Side-chain changes in a minibinder against arginase

The target was arginase from Pterygota, possibly a single domain of it: MNLISVKNVAYIGLRSVDDYERYIIDKYRITAFAMEDIEKHGIIEITERALEAINPKNNRSLHVSYDIDSLDTLEAPSTGTSVRGGLTLREGVSLLEIVHKTNTLAAFDLVEVNPKIGGEEDVMKTLEAAKFLIMAAFGYKRKGSPPPVI

The starting design was a 63-residue minibinder: SFSVRRRRLPDGRTEIVLEFDASPNLRVRVRLRYDEDGDEDATIRMVRRNEPDGRLTEFEVVN

Backbone model:
């Protein structure tokens, strides 16, 4: 039997926490940040706090499950439960850039992509958002890199 | 470059393939295969690899 400590998980971008879920988070001291926390502190600080809570020595293998539902409907419409007022694509990219910088990312799941939902343009928007999230997780630098020397 | 291709497989499933450069040394290919009539959402699972030579990384849908 394998037990997973709740101190080894962090949730970022919670948006519809009910009373029971809030009770569980508080009871077990689960690291959890809602959209209000991101609004107050910004995605960079919240991501850094989450990583400090679950990987303070930068010595654990990270597994990220990124739910594309977390993005605003206009960023990623082809998903089962889209909600307006979600994260911007830029915020999702920033989060994953910080995760990549830890050099501890062992697994990355991008979940809730559903190409059956919406029209062709919705699917393309969602797949493009997925591409940018994957690029960030694997170390793409929006600032660029020096050209290679031959 | 970024490409998206969609086709119907002989077994009736739909395949979408995304292909793009994640960095100068890493090209990513993602295959999403699903039943059009099914209820499940697609999941893209990617496992980081230490591949310093820039080999193509390919992932499959995990439900």
């Amino acid at each position: 039997m394998n037990l997973i400590s709740v101190k080894n998980v962090a949730y970022i971008g919670l948006r519809s926490v009910d009373d029971y879920e809030r009770y569980i988070i508080d009871k077990y001291r689960i690291t959890a940040f809602a959209m209000e926390d991101i609004e107050k502190h910004g995605i960079i600080e919240i991501t850094e706090r989450a990583l400090e809570a679950i990987n303070p020595k930068n010595n654990r293998s990270l597994h990220v499950s990124y739910d594309i539902d977390s993005l605003d409907t206009l960023e990623a419409p082809s998903t089962g439960t889209s909600v307006r007022g979600g994260l911007t694509l830029r915020e999702g990219v920033s989060l994953l850039e910080i995760v990549h910088k830890t050099n501890t990312l062992a697994a990355f799941d991008l979940v809730e992509v559903n190409p059956k939902i919406g029209g062709e343009e919705d699917v393309m928007k969602t797949l493009e958002a997925a591409k940018f999230l994957i690029m960030a997780a694997f170390g793409y630098k929006r600032k660029g890199s020096p050209p290679p020397v031959i | 470059s970024f490409s998206v291709r969609r086709r119907r497989l002989p077994d009736g499933r739909t395949e979408i393939v995304l292909e793009f450069d994640a960095s100068p040394n890493l090209r990513v290919r993602v295959r999403l295969r699903y039943d059009e009539d099914g209820d499940e959402d697609a999941t893209i699972r990617m496992v980081r690899r230490n591949e310093p030579d820039g080999r193509l990384t390919e992932f499959e849908v995990v439900n």

Every structure and binding outcome here was predicted by computer, and none was measured.

1. The first trial applied p.Asp39Gly + p.Ala42Ile to the starting design, and predicted affinity held about level. The binder's Ala42 had rested against target Val113 and shared a backbone hydrogen bond with it, whereas isoleucine only grazed target Glu112 and Val113. Loop position 39 skimmed target Lys116 either way. The contacts did not explain why the lost bond cost so little. The starting design remained the parent, the best design so far and the basis for the next trial.

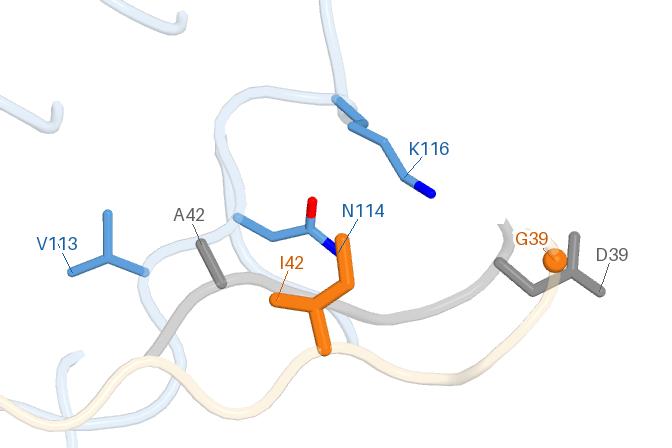
The p.Asp39Gly + p.Ala42Ile sites near target Val113, Asn114 and Lys116, with the parent laid onto the new pose, old side chains in gray, new ones in orange and target residues in blue. Only one of the repeated predictions is pictured each time, with dashes for its possible hydrogen bonds; the description keeps to bonds found in a majority of the models.

2. With p.Asp39Trp + p.Arg48Glu, the binder was predicted to bind worse. In the parent's loops, Asp39 had brushed target Lys116, and Arg48 had made a backbone hydrogen bond with target Ala106. The variant could not be placed reliably on the target, so the effects of the bulky ring and the charge reversal stayed unresolved. Both were dropped.

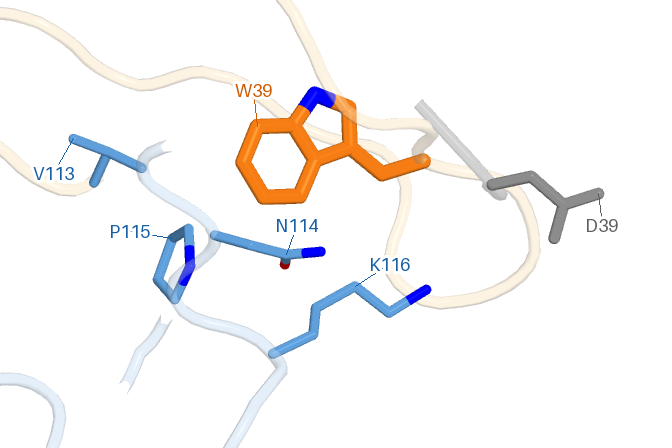
The p.Asp39Trp mutation beside target Val113, Asn114, Pro115 and Lys116.

3. The pair p.Glu36Ile + p.Asp39Trp scored below the parent and was set aside. Both acidic loop residues had lain at the fringe of target Lys116, and their replacements gave no dependable pose. Removing negative charge near a lysine may have hurt, although glycine at 39 had been tolerated. Tryptophan, shared with the previous trial, was another suspect.

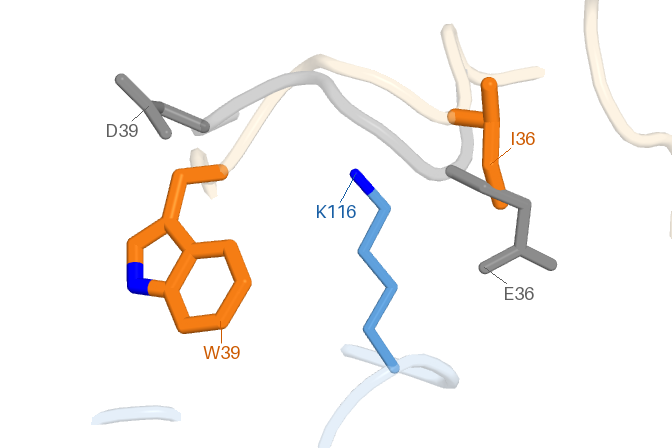
The p.Glu36Ile + p.Asp39Trp sites with target Lys116.

4. Next came p.Arg48Leu + p.Thr57Val, and predicted affinity rose. The binder's Leu48 kept the backbone bond to target Ala106 and added contacts with target Leu105, Phe108 and Phe138, a nonpolar cluster that should suit leucine better than charged arginine. Position 57, on the binder's fifth strand, made no consistent contact before or after. That pointed toward Leu48 without isolating its effect. This variant became the parent.

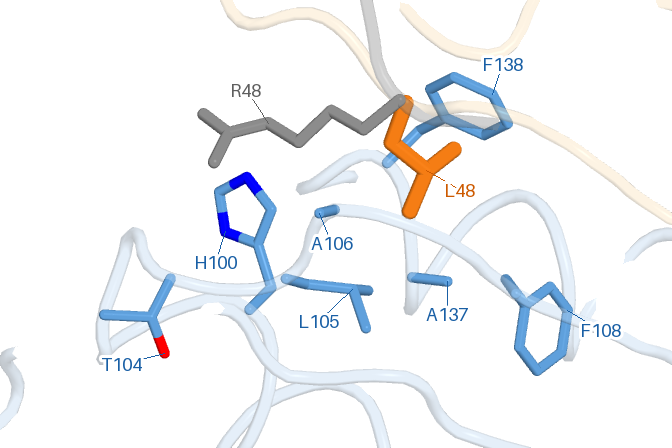
The p.Arg48Leu mutation among target Leu105, Ala106, Phe108 and Phe138.

5. After p.Leu18Val + p.Asp41Leu, predicted affinity fell. The binder's Leu18, on its second strand, had leaned on target Leu127, while its loop residue Asp41 had hydrogen-bonded to target Asn114, close to the like-charged Glu112. No trustworthy pose emerged. Valine may have been too short to reach, or leucine ill suited to polar neighbors, and neither was kept.

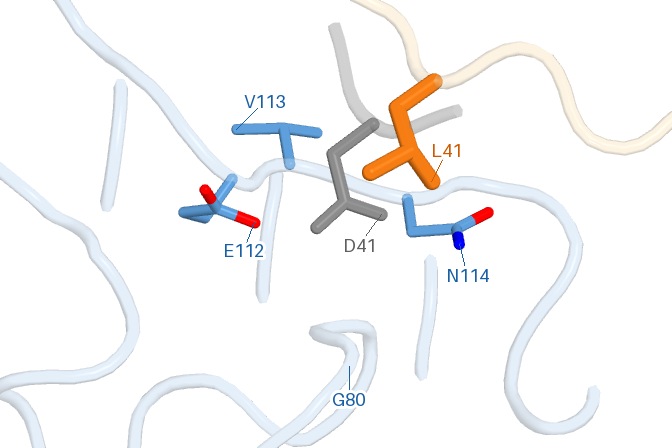
The p.Asp41Leu mutation near target Glu112, Val113 and Asn114.

6. The variant p.Phe2Arg + p.Asp41Asn was predicted to bind worse, leaving the parent unchanged. The binder's Phe2, in a loop, had lain across target helix residues Glu128 and Lys131. Arginine formed a salt bridge with the first but lost the second. Binder Asn41 preserved the bond to target Asn114 without the repulsion from Glu112, and nonpolar contacts appeared elsewhere. Losing the aromatic ring perhaps outweighed these apparent gains, though either mutation could have been responsible.

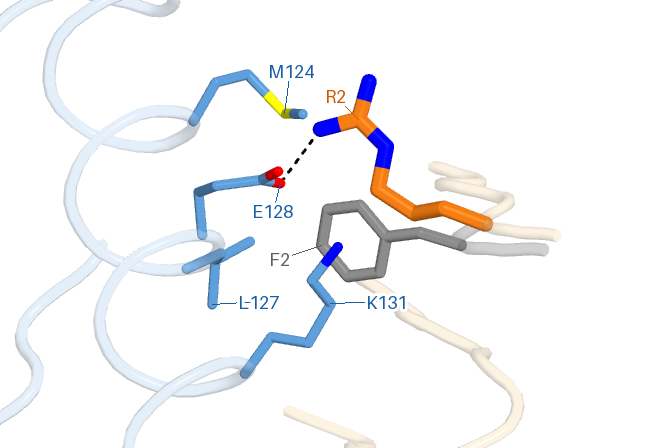
The p.Phe2Arg mutation with target Met124, Leu127, Glu128 and Lys131.

7. The pair p.Ala22Val + p.Val61Ser scored above the parent and replaced it. On the binder's second strand, Ala22 had scarcely reached target Met135, Phe138 and Tyr140, but valine settled against them, plausibly filling a hydrophobic gap. Loop position 61 had no regular contact in either form, though its contribution could not be excluded. Binder Val28, Val57 and Phe59 also gained nonpolar contacts, while Asp41 lost its bond to target Asn114.

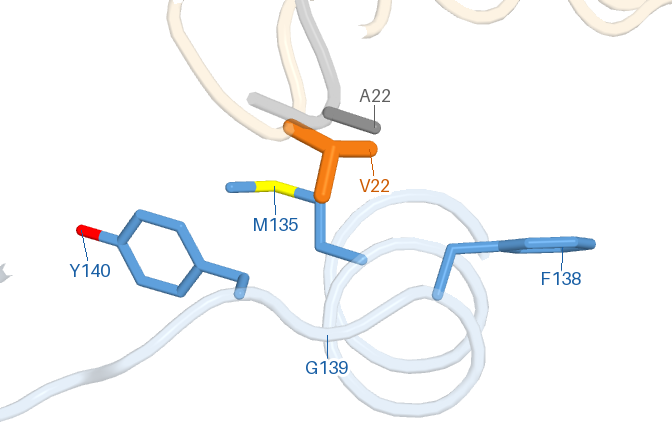
The p.Ala22Val mutation facing target Met135, Phe138 and Tyr140.

8. On its own, p.Phe2Gln left predicted affinity essentially unchanged. Glutamine retained phenylalanine's contact with target Lys131 and added a hydrogen bond to it, suggesting that a neutral polar side chain could stand in for the ring. Loss of aromaticity alone therefore seemed a poor explanation for trial 6. The parent kept Phe2.

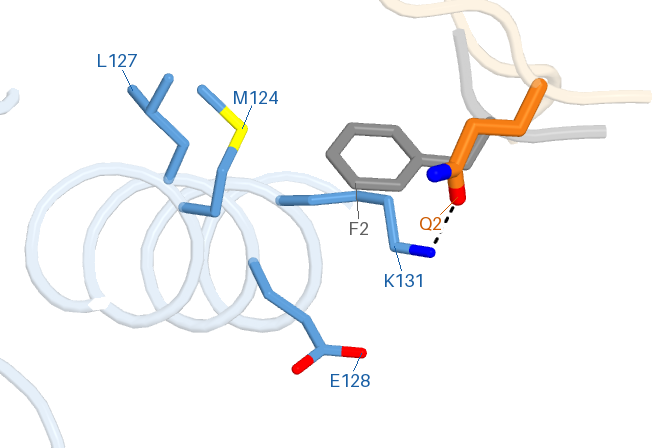
The p.Phe2Gln mutation alongside target Glu128 and Lys131.

9. With p.Thr43Ser, on the binder's fourth strand, the design scored about level with the parent. Threonine had pressed against target Glu112, and serine hydrogen-bonded to it instead. The methyl group appeared dispensable, but the mutation was not carried forward.

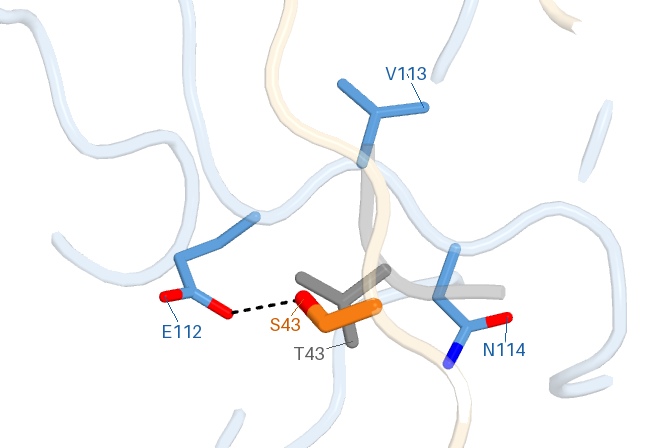
The p.Thr43Ser mutation next to target Glu112, Val113 and Asn114.

10. Under p.Phe20Ser + p.Thr43Leu, predicted affinity fell steeply. The binder's Phe20, on its second strand, had covered target helix residues Lys131, Ile134 and Met135, and its Thr43 had met target Glu112. The variant had no convincing pose and was discarded. Small, polar serine probably could not replace that broad hydrophobic cover, although leucine beside an acidic residue may also have contributed.

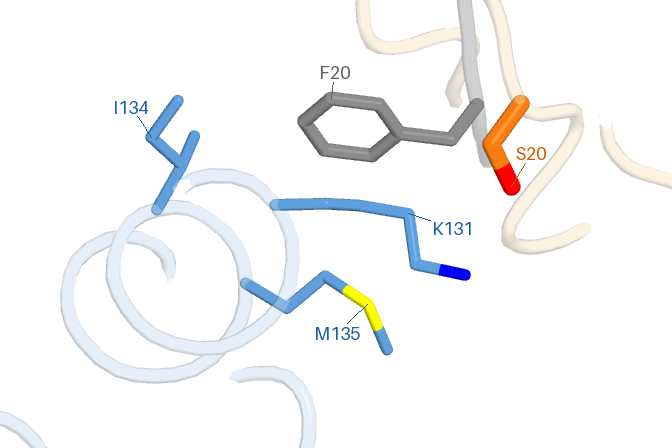
The p.Phe20Ser mutation opposite target Lys131, Ile134 and Met135.

11. The single mutation p.Met46Gly was predicted to bind about as well as the parent, which was retained. In that parent, fourth-strand Met46 had contacted target Leu110 and Val113, with a backbone bond to Leu110. Glycine bonded to target Phe108 instead, suggesting that the strand pairing had slid. Neighboring contacts were lost, but binder Asp41 regained its bond to target Asn114. The rearrangement may have offset the missing side chain.

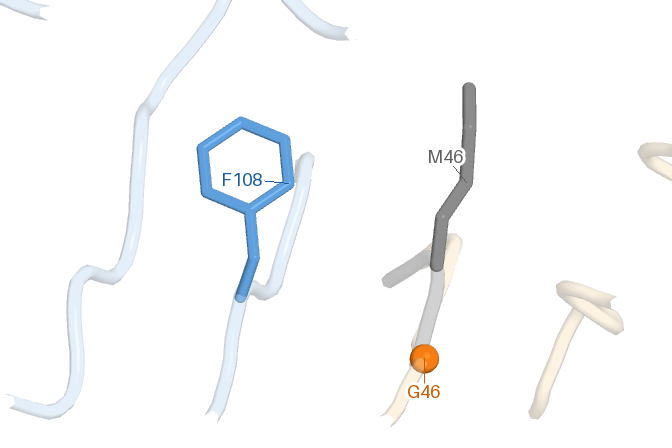
The p.Met46Gly mutation by target Phe108, with the parent laid onto the new pose.

12. With p.Asp41Gly, predicted affinity rose sharply, and the variant became the parent. Asp41 had held no stable contact, and glycine itself only grazed target Glu112, Val113 and Asn114. Around it, however, binder Ala42 gained backbone hydrogen bonds with target Glu112 and Val113, and binder Asp39 gained one to target Asn114, while some packing elsewhere was lost. Flexible and uncharged, glycine probably let the loop approach the acidic target strand closely enough to pair with it.

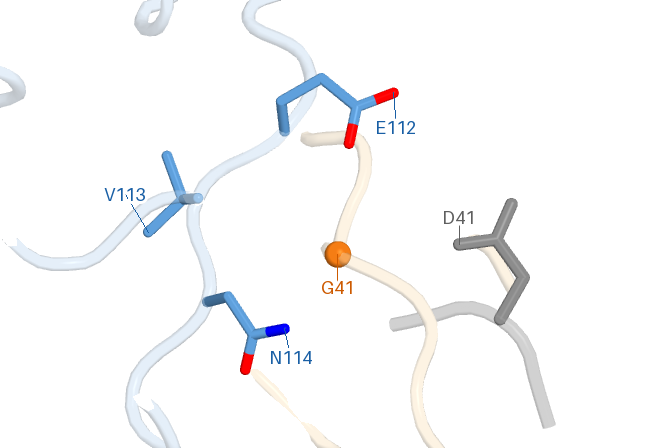
The p.Asp41Gly mutation along target Glu112, Val113 and Asn114, with the parent overlaid on the new pose.

13. The combination p.Phe2Arg + p.Leu48Trp scored far below the parent and was dropped. Arginine gave up the contacts that binder Phe2 had made with target Leu127, Glu128 and Lys131. Tryptophan still reached target Phe108 and Phe138 but lost Leu105, Ala106 and Ala107, including the backbone bond, as though too large for the site. The bond from binder Asp39 to target Asn114 also vanished. The cost could not be divided between the mutations.

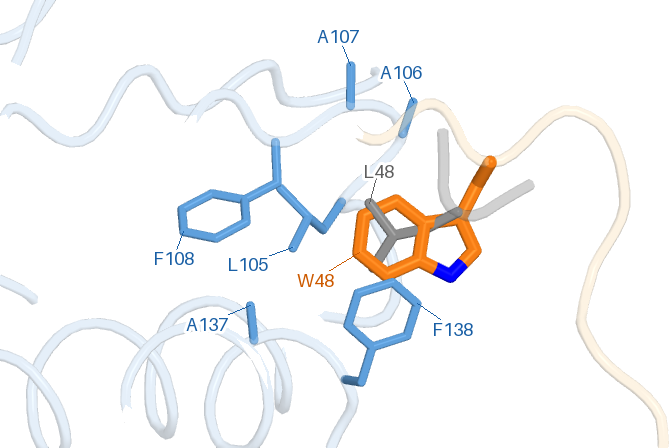
The p.Leu48Trp mutation amid target Leu105, Ala106, Ala107, Phe108 and Phe138.

14. Carrying p.Glu36Tyr + p.Ile44Glu, the binder was predicted to bind far worse. Its fourth-strand Ile44 had engaged target Leu110 through both packing and a backbone bond, whereas glutamate merely skirted target Val113 and Asn114. The pose shifted, and bonds to target Glu112 and Asn114 broke. Binder position 36 stayed marginal to target Lys116, so a charge at the hydrophobic site seemed the likelier cause. The parent stood.

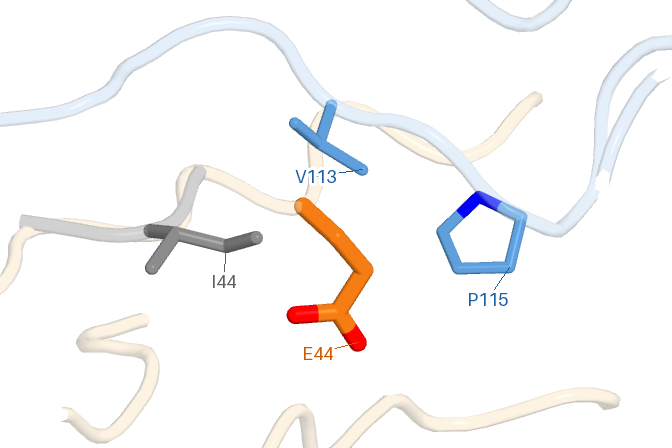
The p.Ile44Glu mutation near target Val113 and Pro115, with the parent superimposed on the new pose.

15. After p.Met46Pro, predicted affinity fell heavily. In the current parent, Met46 had nestled against target Phe108, Ile134 and Phe138 and shared a backbone bond with Phe108. Proline hardly reached that residue, and binder Ile44 and Leu48 lost contacts too. Since glycine had been tolerated in an earlier parent, the problem was probably the backbone: proline lacks an amide hydrogen and distorts strands. Methionine stayed.

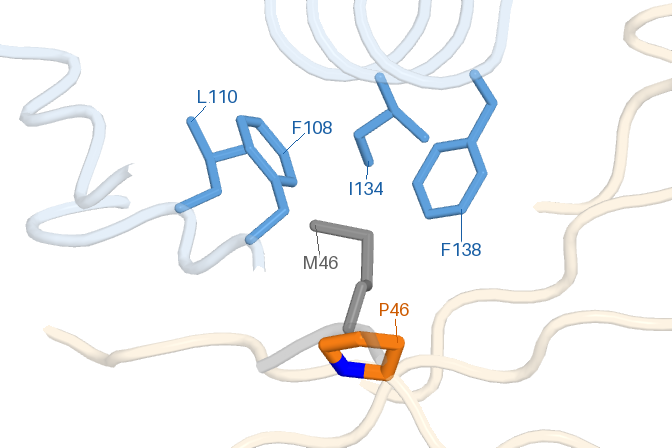
The p.Met46Pro mutation with target Phe108, Leu110, Ile134 and Phe138.

16. The pair p.Phe2Trp + p.Val28Lys scored far below the parent and was not kept. Tryptophan preserved phenylalanine's contacts and added target Met124. On the binder's third strand, Val28 had lightly touched target Ile134, but lysine lay against target Tyr140. Binder Val22 and Leu26 both lost target Phe138, and binder Leu18 moved from target Leu127 to Lys131. A charge beside the hydrophobic patch may have unsettled it, although the larger ring could have shared the blame.

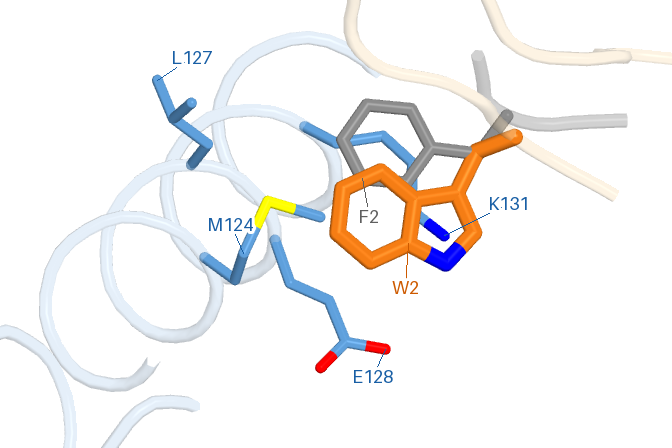
The p.Phe2Trp mutation beside target Met124, Leu127, Glu128 and Lys131.

The best design overall came from trial 12 and carried p.Ala22Val + p.Asp41Gly + p.Arg48Leu + p.Thr57Val + p.Val61Ser. It was predicted to bind far better than the start, with a confidently modelled interface.

Its sequence was: SFSVRRRRLPDGRTEIVLEFDVSPNLRVRVRLRYDEDGDEGATIRMVLRNEPDGRLVEFESVN

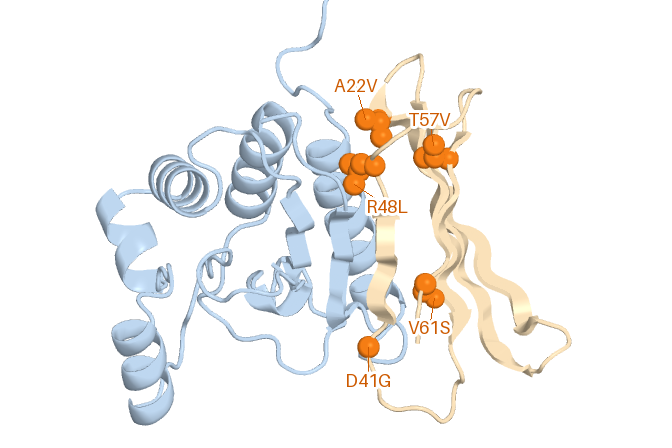
The whole final complex, with the target in pale blue, the binder in pale orange and side chains that differ from the start as orange spheres.

Against this target, the predictions favored backbone pairing between binder residues 42 to 48 and the target stretch from Ala106 to Val113, entered through a glycine at binder position 41. Along that edge they favored hydrophobic Ile44 against target Leu110, a residue at 46 able to donate a backbone hydrogen bond, and a medium-sized nonpolar side chain such as leucine at 48. Binder Arg45 supplied a salt bridge to target Asp109, though it was never varied, and binder position 43 accepted threonine or serine.

The predictions also favored a nonpolar face over the target helix, with binder Ile16 and Leu18 on target Leu127, binder Phe20 over target Ile134 and Met135, and binder Val22 and Leu26 against target Phe138. Binder position 2 accepted phenylalanine or glutamine. The clearest thing to avoid was proline at binder position 46. With less certainty, because these mutations came in pairs, the predictions disfavored charge at 28 or 44, arginine at 2, smaller side chains at 18 or 20, and tryptophan at 39 or 48.